A proline set within a helix marks this site on an archaeal HEPN domain-containing protein, with tyrosines, a valine and several charged side chains around it. The binder is an antibody Fv, with VH and VL each numbered sequentially. All structures and effects on binding described here are inferred by computation, not observed in experiments.

Target: MGPAESQQPDDWHRRGEADLSAAEILLENEGDPQVAAALVQQGVEKHLKGWLLARGWRLIRTHDLQRLLDDASTYEHGLVGYYPLCERLTGFYYLERYPFSVDTPTEDVVLKVLADAREFVEDLLSRSHE

Starting design: VH: DVQLQESGPGLVKPSQSLSLTCTVTGYSITSGPGWNWIRQFPGNELEWMGYISSLGDTSYNPSLKSRISITRDTSKNQFFLQLNPVTTEDTATYYCARLDDDSGELAYWGQGTLVTVSA VL: DIKMTQSPSLMSASPGEKVTMTCSASSSVSLFYWYQQKPRSSPKPWIYLTSNLASGVPARFSGSGSGTSYSLTISSMEAEDAATYYCQQFKSGRMTFGAGTKLEIK

Backbone model:
Amino acid sequence: MGPAESQQPDDWHRRGEADLSAAEILLENEGDPQVAAALVQQGVEKHLKGWLLARGWRLIRTHDLQRLLDDASTYEHGLVGYYPLCERLTGFYYLERYPFSVDTPTEDVVLKVLADAREFVEDLLSRSHE
Amino acid sequence: DVQLQESGPGLVKPSQSLSLTCTVTGYSITSGPGWNWIRQFPGNELEWMGYISSLGDTSYNPSLKSRISITRDTSKNQFFLQLNPVTTEDTATYYCARLDDDSGELAYWGQGTLVTVSA
Amino acid sequence: DIKMTQSPSLMSASPGEKVTMTCSASSSVSLFYWYQQKPRSSPKPWIYLTSNLASGVPARFSGSGSGTSYSLTISSMEAEDAATYYCQQFKSGRMTFGAGTKLEIK
């Protein structure tokens, strides 16, 4: 029996930040943009889960960031502007996992998405919760 | 005070493009959760058409997705609706509206502009 | 897409009567709102997040509901409450309005 997923918000934020940092390093070193895009999705997913767990949310296993943002919006109603970003990021997870015969994102696209993701995570972390 | 004002032609011919401008004062369109277009048909039914976020990303009503484009000009603090092509069924009063930062409600509405689509 | 059904489409009430109107969704929604609209005016925020009164809304208004079933109640009808009330849901970056309940004063 494998270990259970952590219920600690800080574990998720730490792993999320590691994913975002890895995406940045990959892009800085001419790494595959599609792999970097998947890491950006994973980083945001983990930060969202950590943020939700800190508010008493019950952990669910999903890679659908719009689904996670629906739950987050019940706690912070001003997050609705991030739905298009979350939809785009969710697509990157499935593209990397399943190599479809479709165009992959360019480096410039992924750099923009990483910057937007960082802004979103910064906004999430700035919202206080007791 | 946040104010939104719709402008554009009141009459458009079928098969052509409808273009509207929302001019925003008192608040930057690069802030806030979403900048929306909503229309109200002659029978008073409301339809959310879509929004553009502070990041410049869009979310559209799926029923309009093949015909709608929402864009912005941050230097003029304006956002735009383009609907192409239009039919007489697109005759409506068009509103622009902003979501509230905290509640997510459509808190600020323009006065609306009537667009008639007819030959 | 989530469909919102408002009932009744039209109703009348005398001053002092309790008024209840309903809104049902075809599936669970995330966020829920009510708007009031009077003739020749844009809709106004009325009740946000199911049960919170928007600024300036009289205390005789209340909202309740969860999941797929929501209601707006006026404890004692006043003439200025005559208007059309729209419900609105938000989920997954998309919004849907109900067709409205027109409330008239007797």

At the outset, VH Y51 hydrogen-bonds to the backbone of target V80 and rests against the proline, P84, while VH L55 lies against target Y82 and D116. VL F90 covers target V80 and Y83, and VL L49 meets target H77. Each variant is compared with the working design, the best so far, which is initially the starting design.

VL L31A shortens a CDR-L1 leucine that grazes target S73, H77 and V80. The variant scores below the working design. Alanine keeps only a faint contact with H77, so the leucine's light touches may add up to something useful.

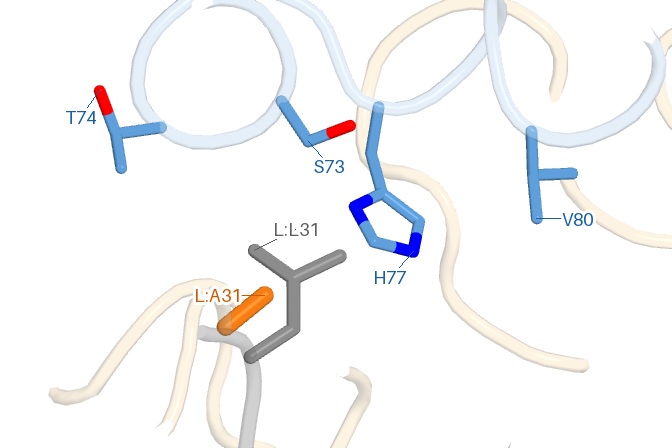
VL L31A beside target S73, T74, H77 and V80, with the old side chain in gray, the new one in orange and the target's residues in blue. The close-ups each come from a single predicted structure, whose polar contacts are dashed; the text goes by what most predictions agree on, which may be fewer bonds.

VH S59Y and VH G104E together enlarge a serine at the edge of target P84 and a glycine just within reach of target H77. This pair scores far below the working design, and the Fv can no longer be placed reliably. Crowding is plausible, but neither mutation can be blamed alone.

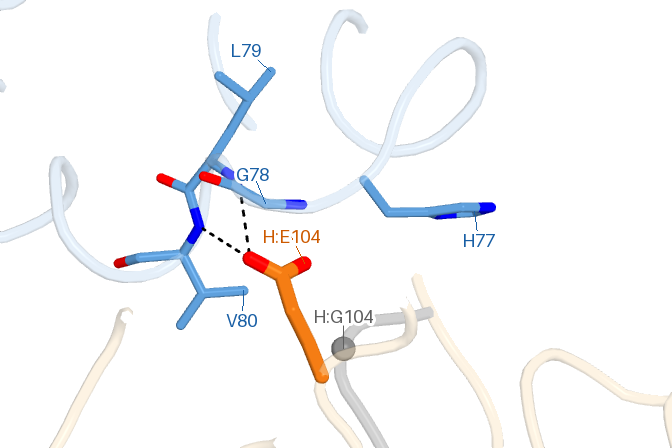
VH G104E with target H77, G78, L79 and V80.

VL G93V adds a branched side chain to CDR-L3, where glycine brushes target Y83. The result falls far below the working design, with no dependable model of the complex. The loop may need the space or backbone freedom that glycine allows.

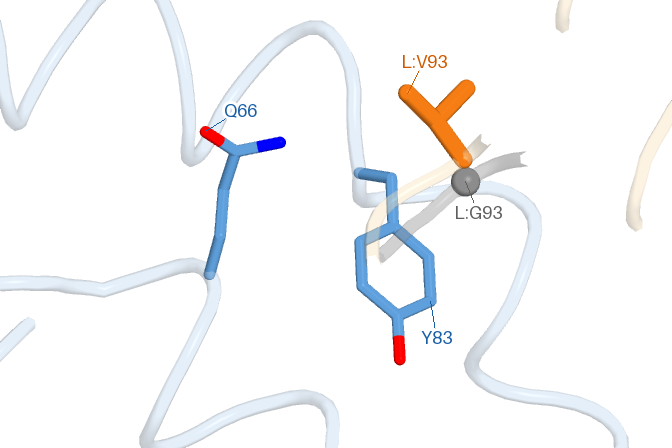
VL G93V with target Q66 and Y83.

VL L31N puts an amide in place of the leucine that skims target S73, H77 and V80. It scores about level with the working design and is not kept. Asparagine hydrogen-bonds to H77, while VL S92 loses its backbone bond to target Q66. A polar contact can apparently stand in for the leucine's contacts, whereas alanine offers too little of either kind.

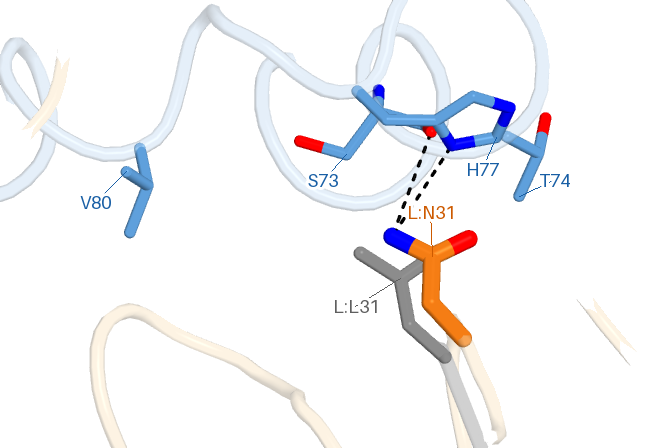
VL L31N with target S73, T74, H77 and V80.

VL S30Q lengthens a serine that only just reaches target D70. The variant roughly ties with the working design, which stays. Glutamine lies against D70 and hydrogen-bonds to its backbone and to target Y83. However, VL S92 loses its backbone bonds to target Q66 and D70, and VH P33 eases away from target V80, so gains and losses may cancel.

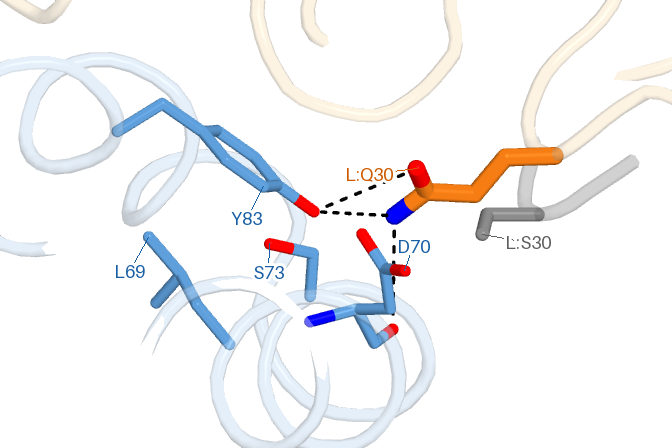
VL S30Q with target L69, D70, S73 and Y83.

VL G93A adds a single methyl group to the glycine bordering target Y83. It scores below the working design, even though alanine now sits against Y83. With alanine costly and valine more so, the likely explanation is that this loop position accommodates side chains poorly. An added contact need not repay the strain of making it.

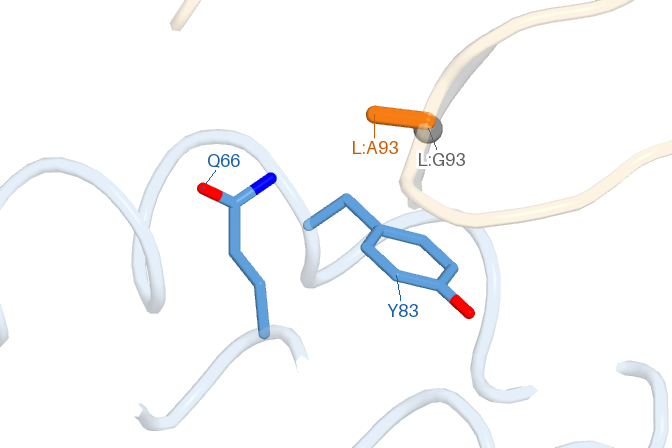
VL G93A with target Q66 and Y83.

VL S92R replaces a serine whose backbone hydrogen-bonds to target Q66 and D70 and whose hydroxyl also bonds to D70. This variant scores above the working design and takes its place. Arginine forms a salt bridge with target D64, lies along Q66 and hydrogen-bonds to it, and keeps the backbone bond to D70. Its length and positive charge probably suit this acidic patch, reaching a carboxylate that serine cannot.

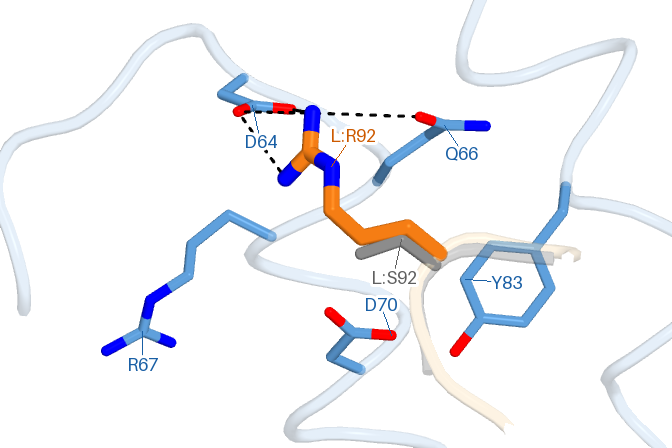
VL S92R with target D64, Q66, R67, D70 and Y83.

Next door, VL K91L removes the charge from a lysine in slight contact with target D70. The variant comes in below the working design. Leucine finds no lasting partner, and VL R92 gives up its hydrogen bond to target Q66 and its backbone bond to D70, instead making a salt bridge with D70 and leaning on Y83. Other contacts shift in VH. The lysine may matter by complementing D70 and keeping its neighbour well positioned.

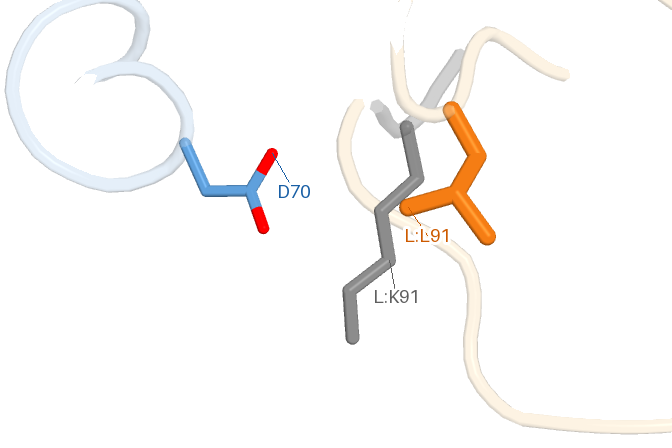
VL K91L with target D70.

VL R92V exchanges the arginine that engages target D64, Q66 and D70 for a short hydrophobic residue. It scores far below the working design and yields no trustworthy binding arrangement. Losing the charge is unlikely to be the whole cause, since serine supports a complex here. Valine also lacks a side-chain hydrogen-bonding group, and its branching may distort the loop.

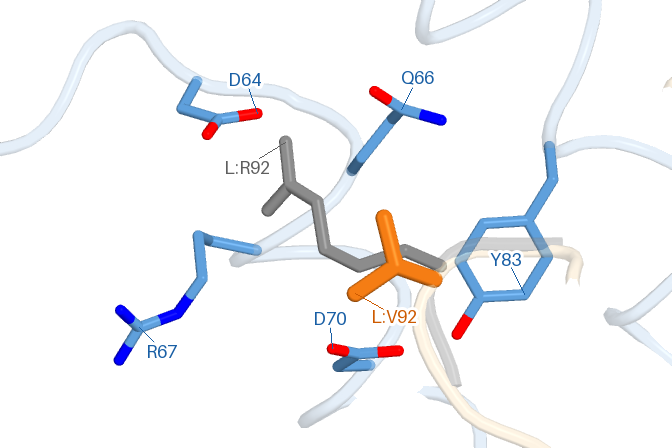
VL R92V with target D64, Q66, R67, D70 and Y83.

VL S30N places a short amide where serine glances off target D70. Scoring above the working design, it is carried forward alongside VL R92. Asparagine nestles against D70 and hydrogen-bonds to its backbone, and VH D101 gains a backbone bond to target G78. Unlike glutamine, it leaves the neighbouring CDR-L3 bonds intact, perhaps because it is shorter, although glutamine is tested before VL R92 is present.

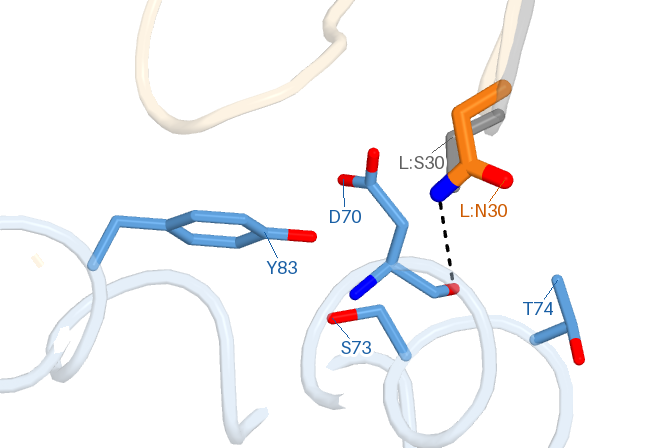
VL S30N with target D70, S73, T74 and Y83.

VH D57Y and VH S59A arrive together in CDR-H2. The aspartate touches target P84 and forms a salt bridge with R88, but sits near the like charge of D116, while the serine grazes P84. The pair scores above the working design, and both mutations are kept. Tyrosine spreads across target P84, L85, R88, V113 and D116 and hydrogen-bonds to D116, and alanine settles against P84. Elsewhere, VL N30 gains a bond to target S73, while the VH P33 contact with V80 fades and the VH D101 bond to G78 is lost. Broader packing and relief of charge repulsion probably outweigh the lost salt bridge, though the credit cannot be divided between the mutations.

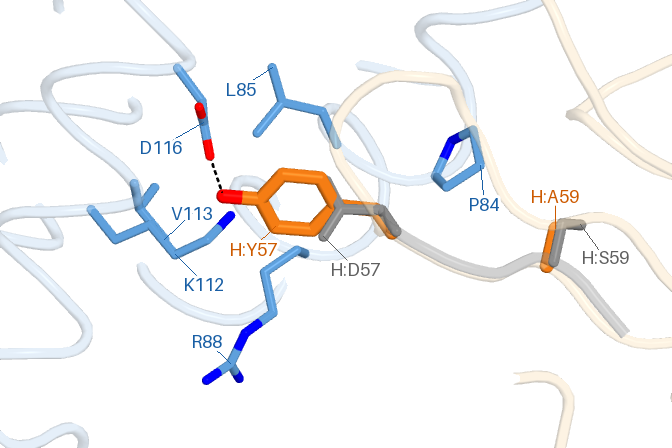
VH D57Y and VH S59A with target P84, L85, R88, K112, V113 and D116.

VH Y57F removes only the hydroxyl from the tyrosine that spans target P84 to D116 and bonds to the latter. The variant lands far below the working design. Phenylalanine still meets P84, L85 and D116, but loses the hydrogen bond and the contacts with R88 and V113. VL N30 also loses its bond to target S73. The hydroxyl appears to anchor the ring, so aromatic bulk alone is not enough.

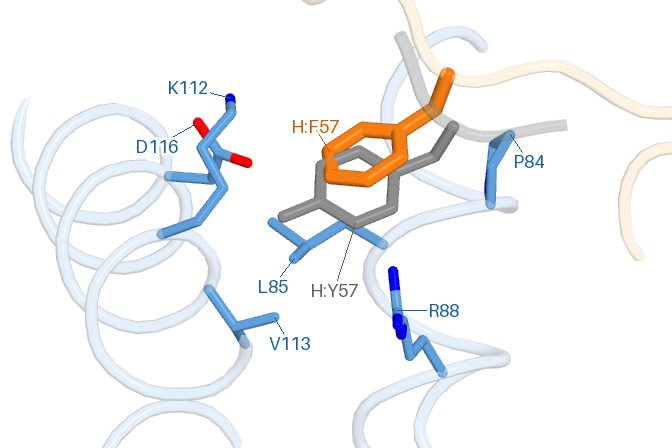
VH Y57F with target P84, L85, R88, K112, V113 and D116.

VH P33I changes a proline now in loose contact with target G78, V80 and G81, and VL R94K changes an arginine that forms a salt bridge with target E87. Together they score about the same as the working design, and neither is adopted. Isoleucine rests on G78, while lysine only brushes E87. A gain may offset a loss, or both changes may matter little.

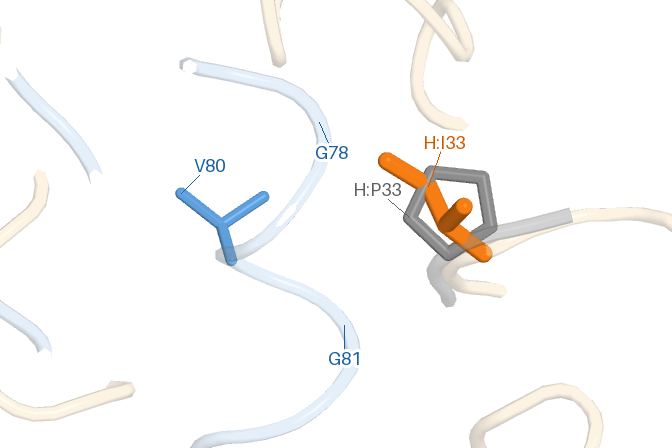
VH P33I with target G78, V80 and G81.

VH D101E extends a CDR-H3 aspartate that has only marginal contact with target G78. The variant is about even with the working design, which is retained. Glutamate is just as peripheral, and its extra length seems to find no partner.

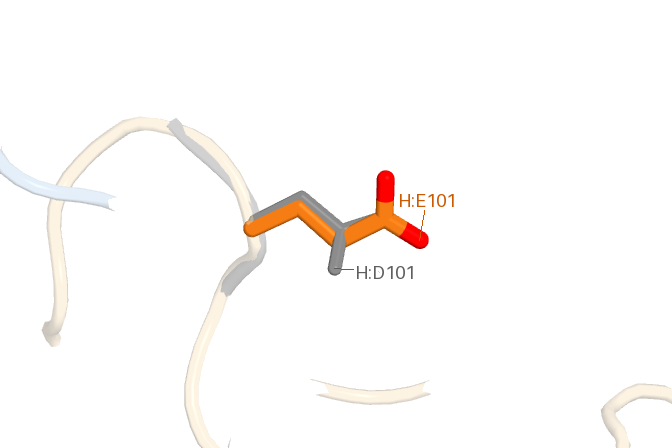
VH D101E, with no target residue close enough to be drawn.

VL N30D puts a negative charge on the residue that lies against target D70 and hydrogen-bonds to its backbone and to S73. This scores below the working design. Aspartate loses both bonds and touches target T74 instead, while VL R92 loosens against Q66 and VH L55 against Y82. A carboxylate cannot donate a hydrogen bond as the amide does, and it is probably repelled by D70.

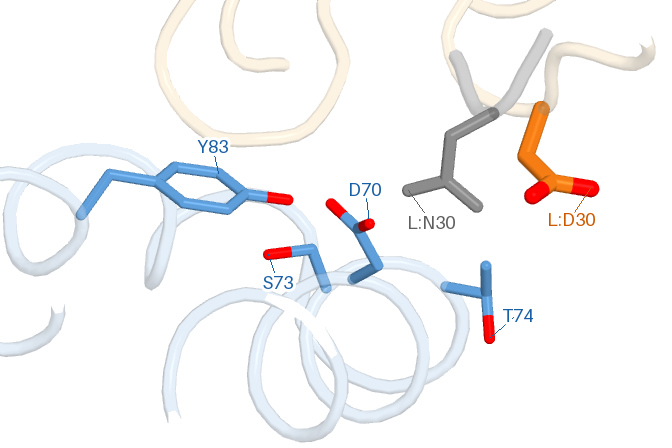
VL N30D with target D70, S73, T74 and Y83.

The best design overall carries VH D57Y, VH S59A, VL S30N and VL S92R. It scores far above the starting design, and its interface is predicted with confidence.

Final design: VH: DVQLQESGPGLVKPSQSLSLTCTVTGYSITSGPGWNWIRQFPGNELEWMGYISSLGYTAYNPSLKSRISITRDTSKNQFFLQLNPVTTEDTATYYCARLDDDSGELAYWGQGTLVTVSA VL: DIKMTQSPSLMSASPGEKVTMTCSASSSVNLFYWYQQKPRSSPKPWIYLTSNLASGVPARFSGSGSGTSYSLTISSMEAEDAATYYCQQFKRGRMTFGAGTKLEIK

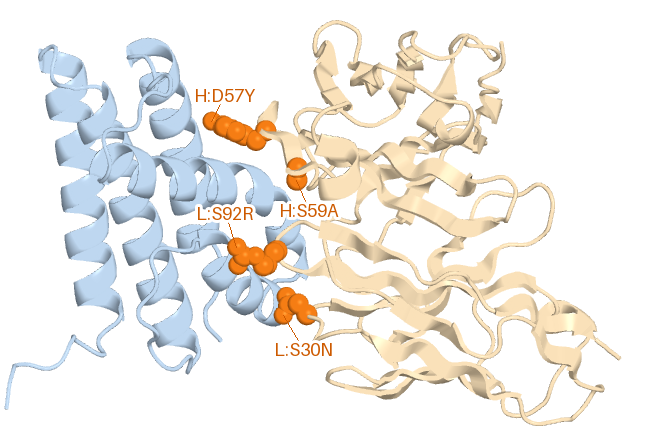
The final complex, with the target in pale blue, the binder in pale orange and side chains that differ from the start as orange spheres.

For this target, the predictions favor a tyrosine at VH 57, with its ring over target P84, L85 and V113 and its hydroxyl bonded to D116, accompanied by a small alanine at VH 59. At the acidic end of the site, they favor arginine at VL 92 to reach target D64 and Q66, a short neutral amide at VL 30 for D70 and S73, and lysine at VL 91. VH Y51, VH L55, VL L49 and VL F90 supply the remaining packing throughout, though they are never varied, and VL R94 pairs with target E87.

The predictions also favor keeping glycine at VL 93 and either leucine or asparagine, rather than alanine, at VL 31. They argue against negative charge beside target D70, the hydrophobic replacements tried at VL 91 and 92, removing the hydroxyl of VH Y57, and enlarging VH 59 and VH 104 together.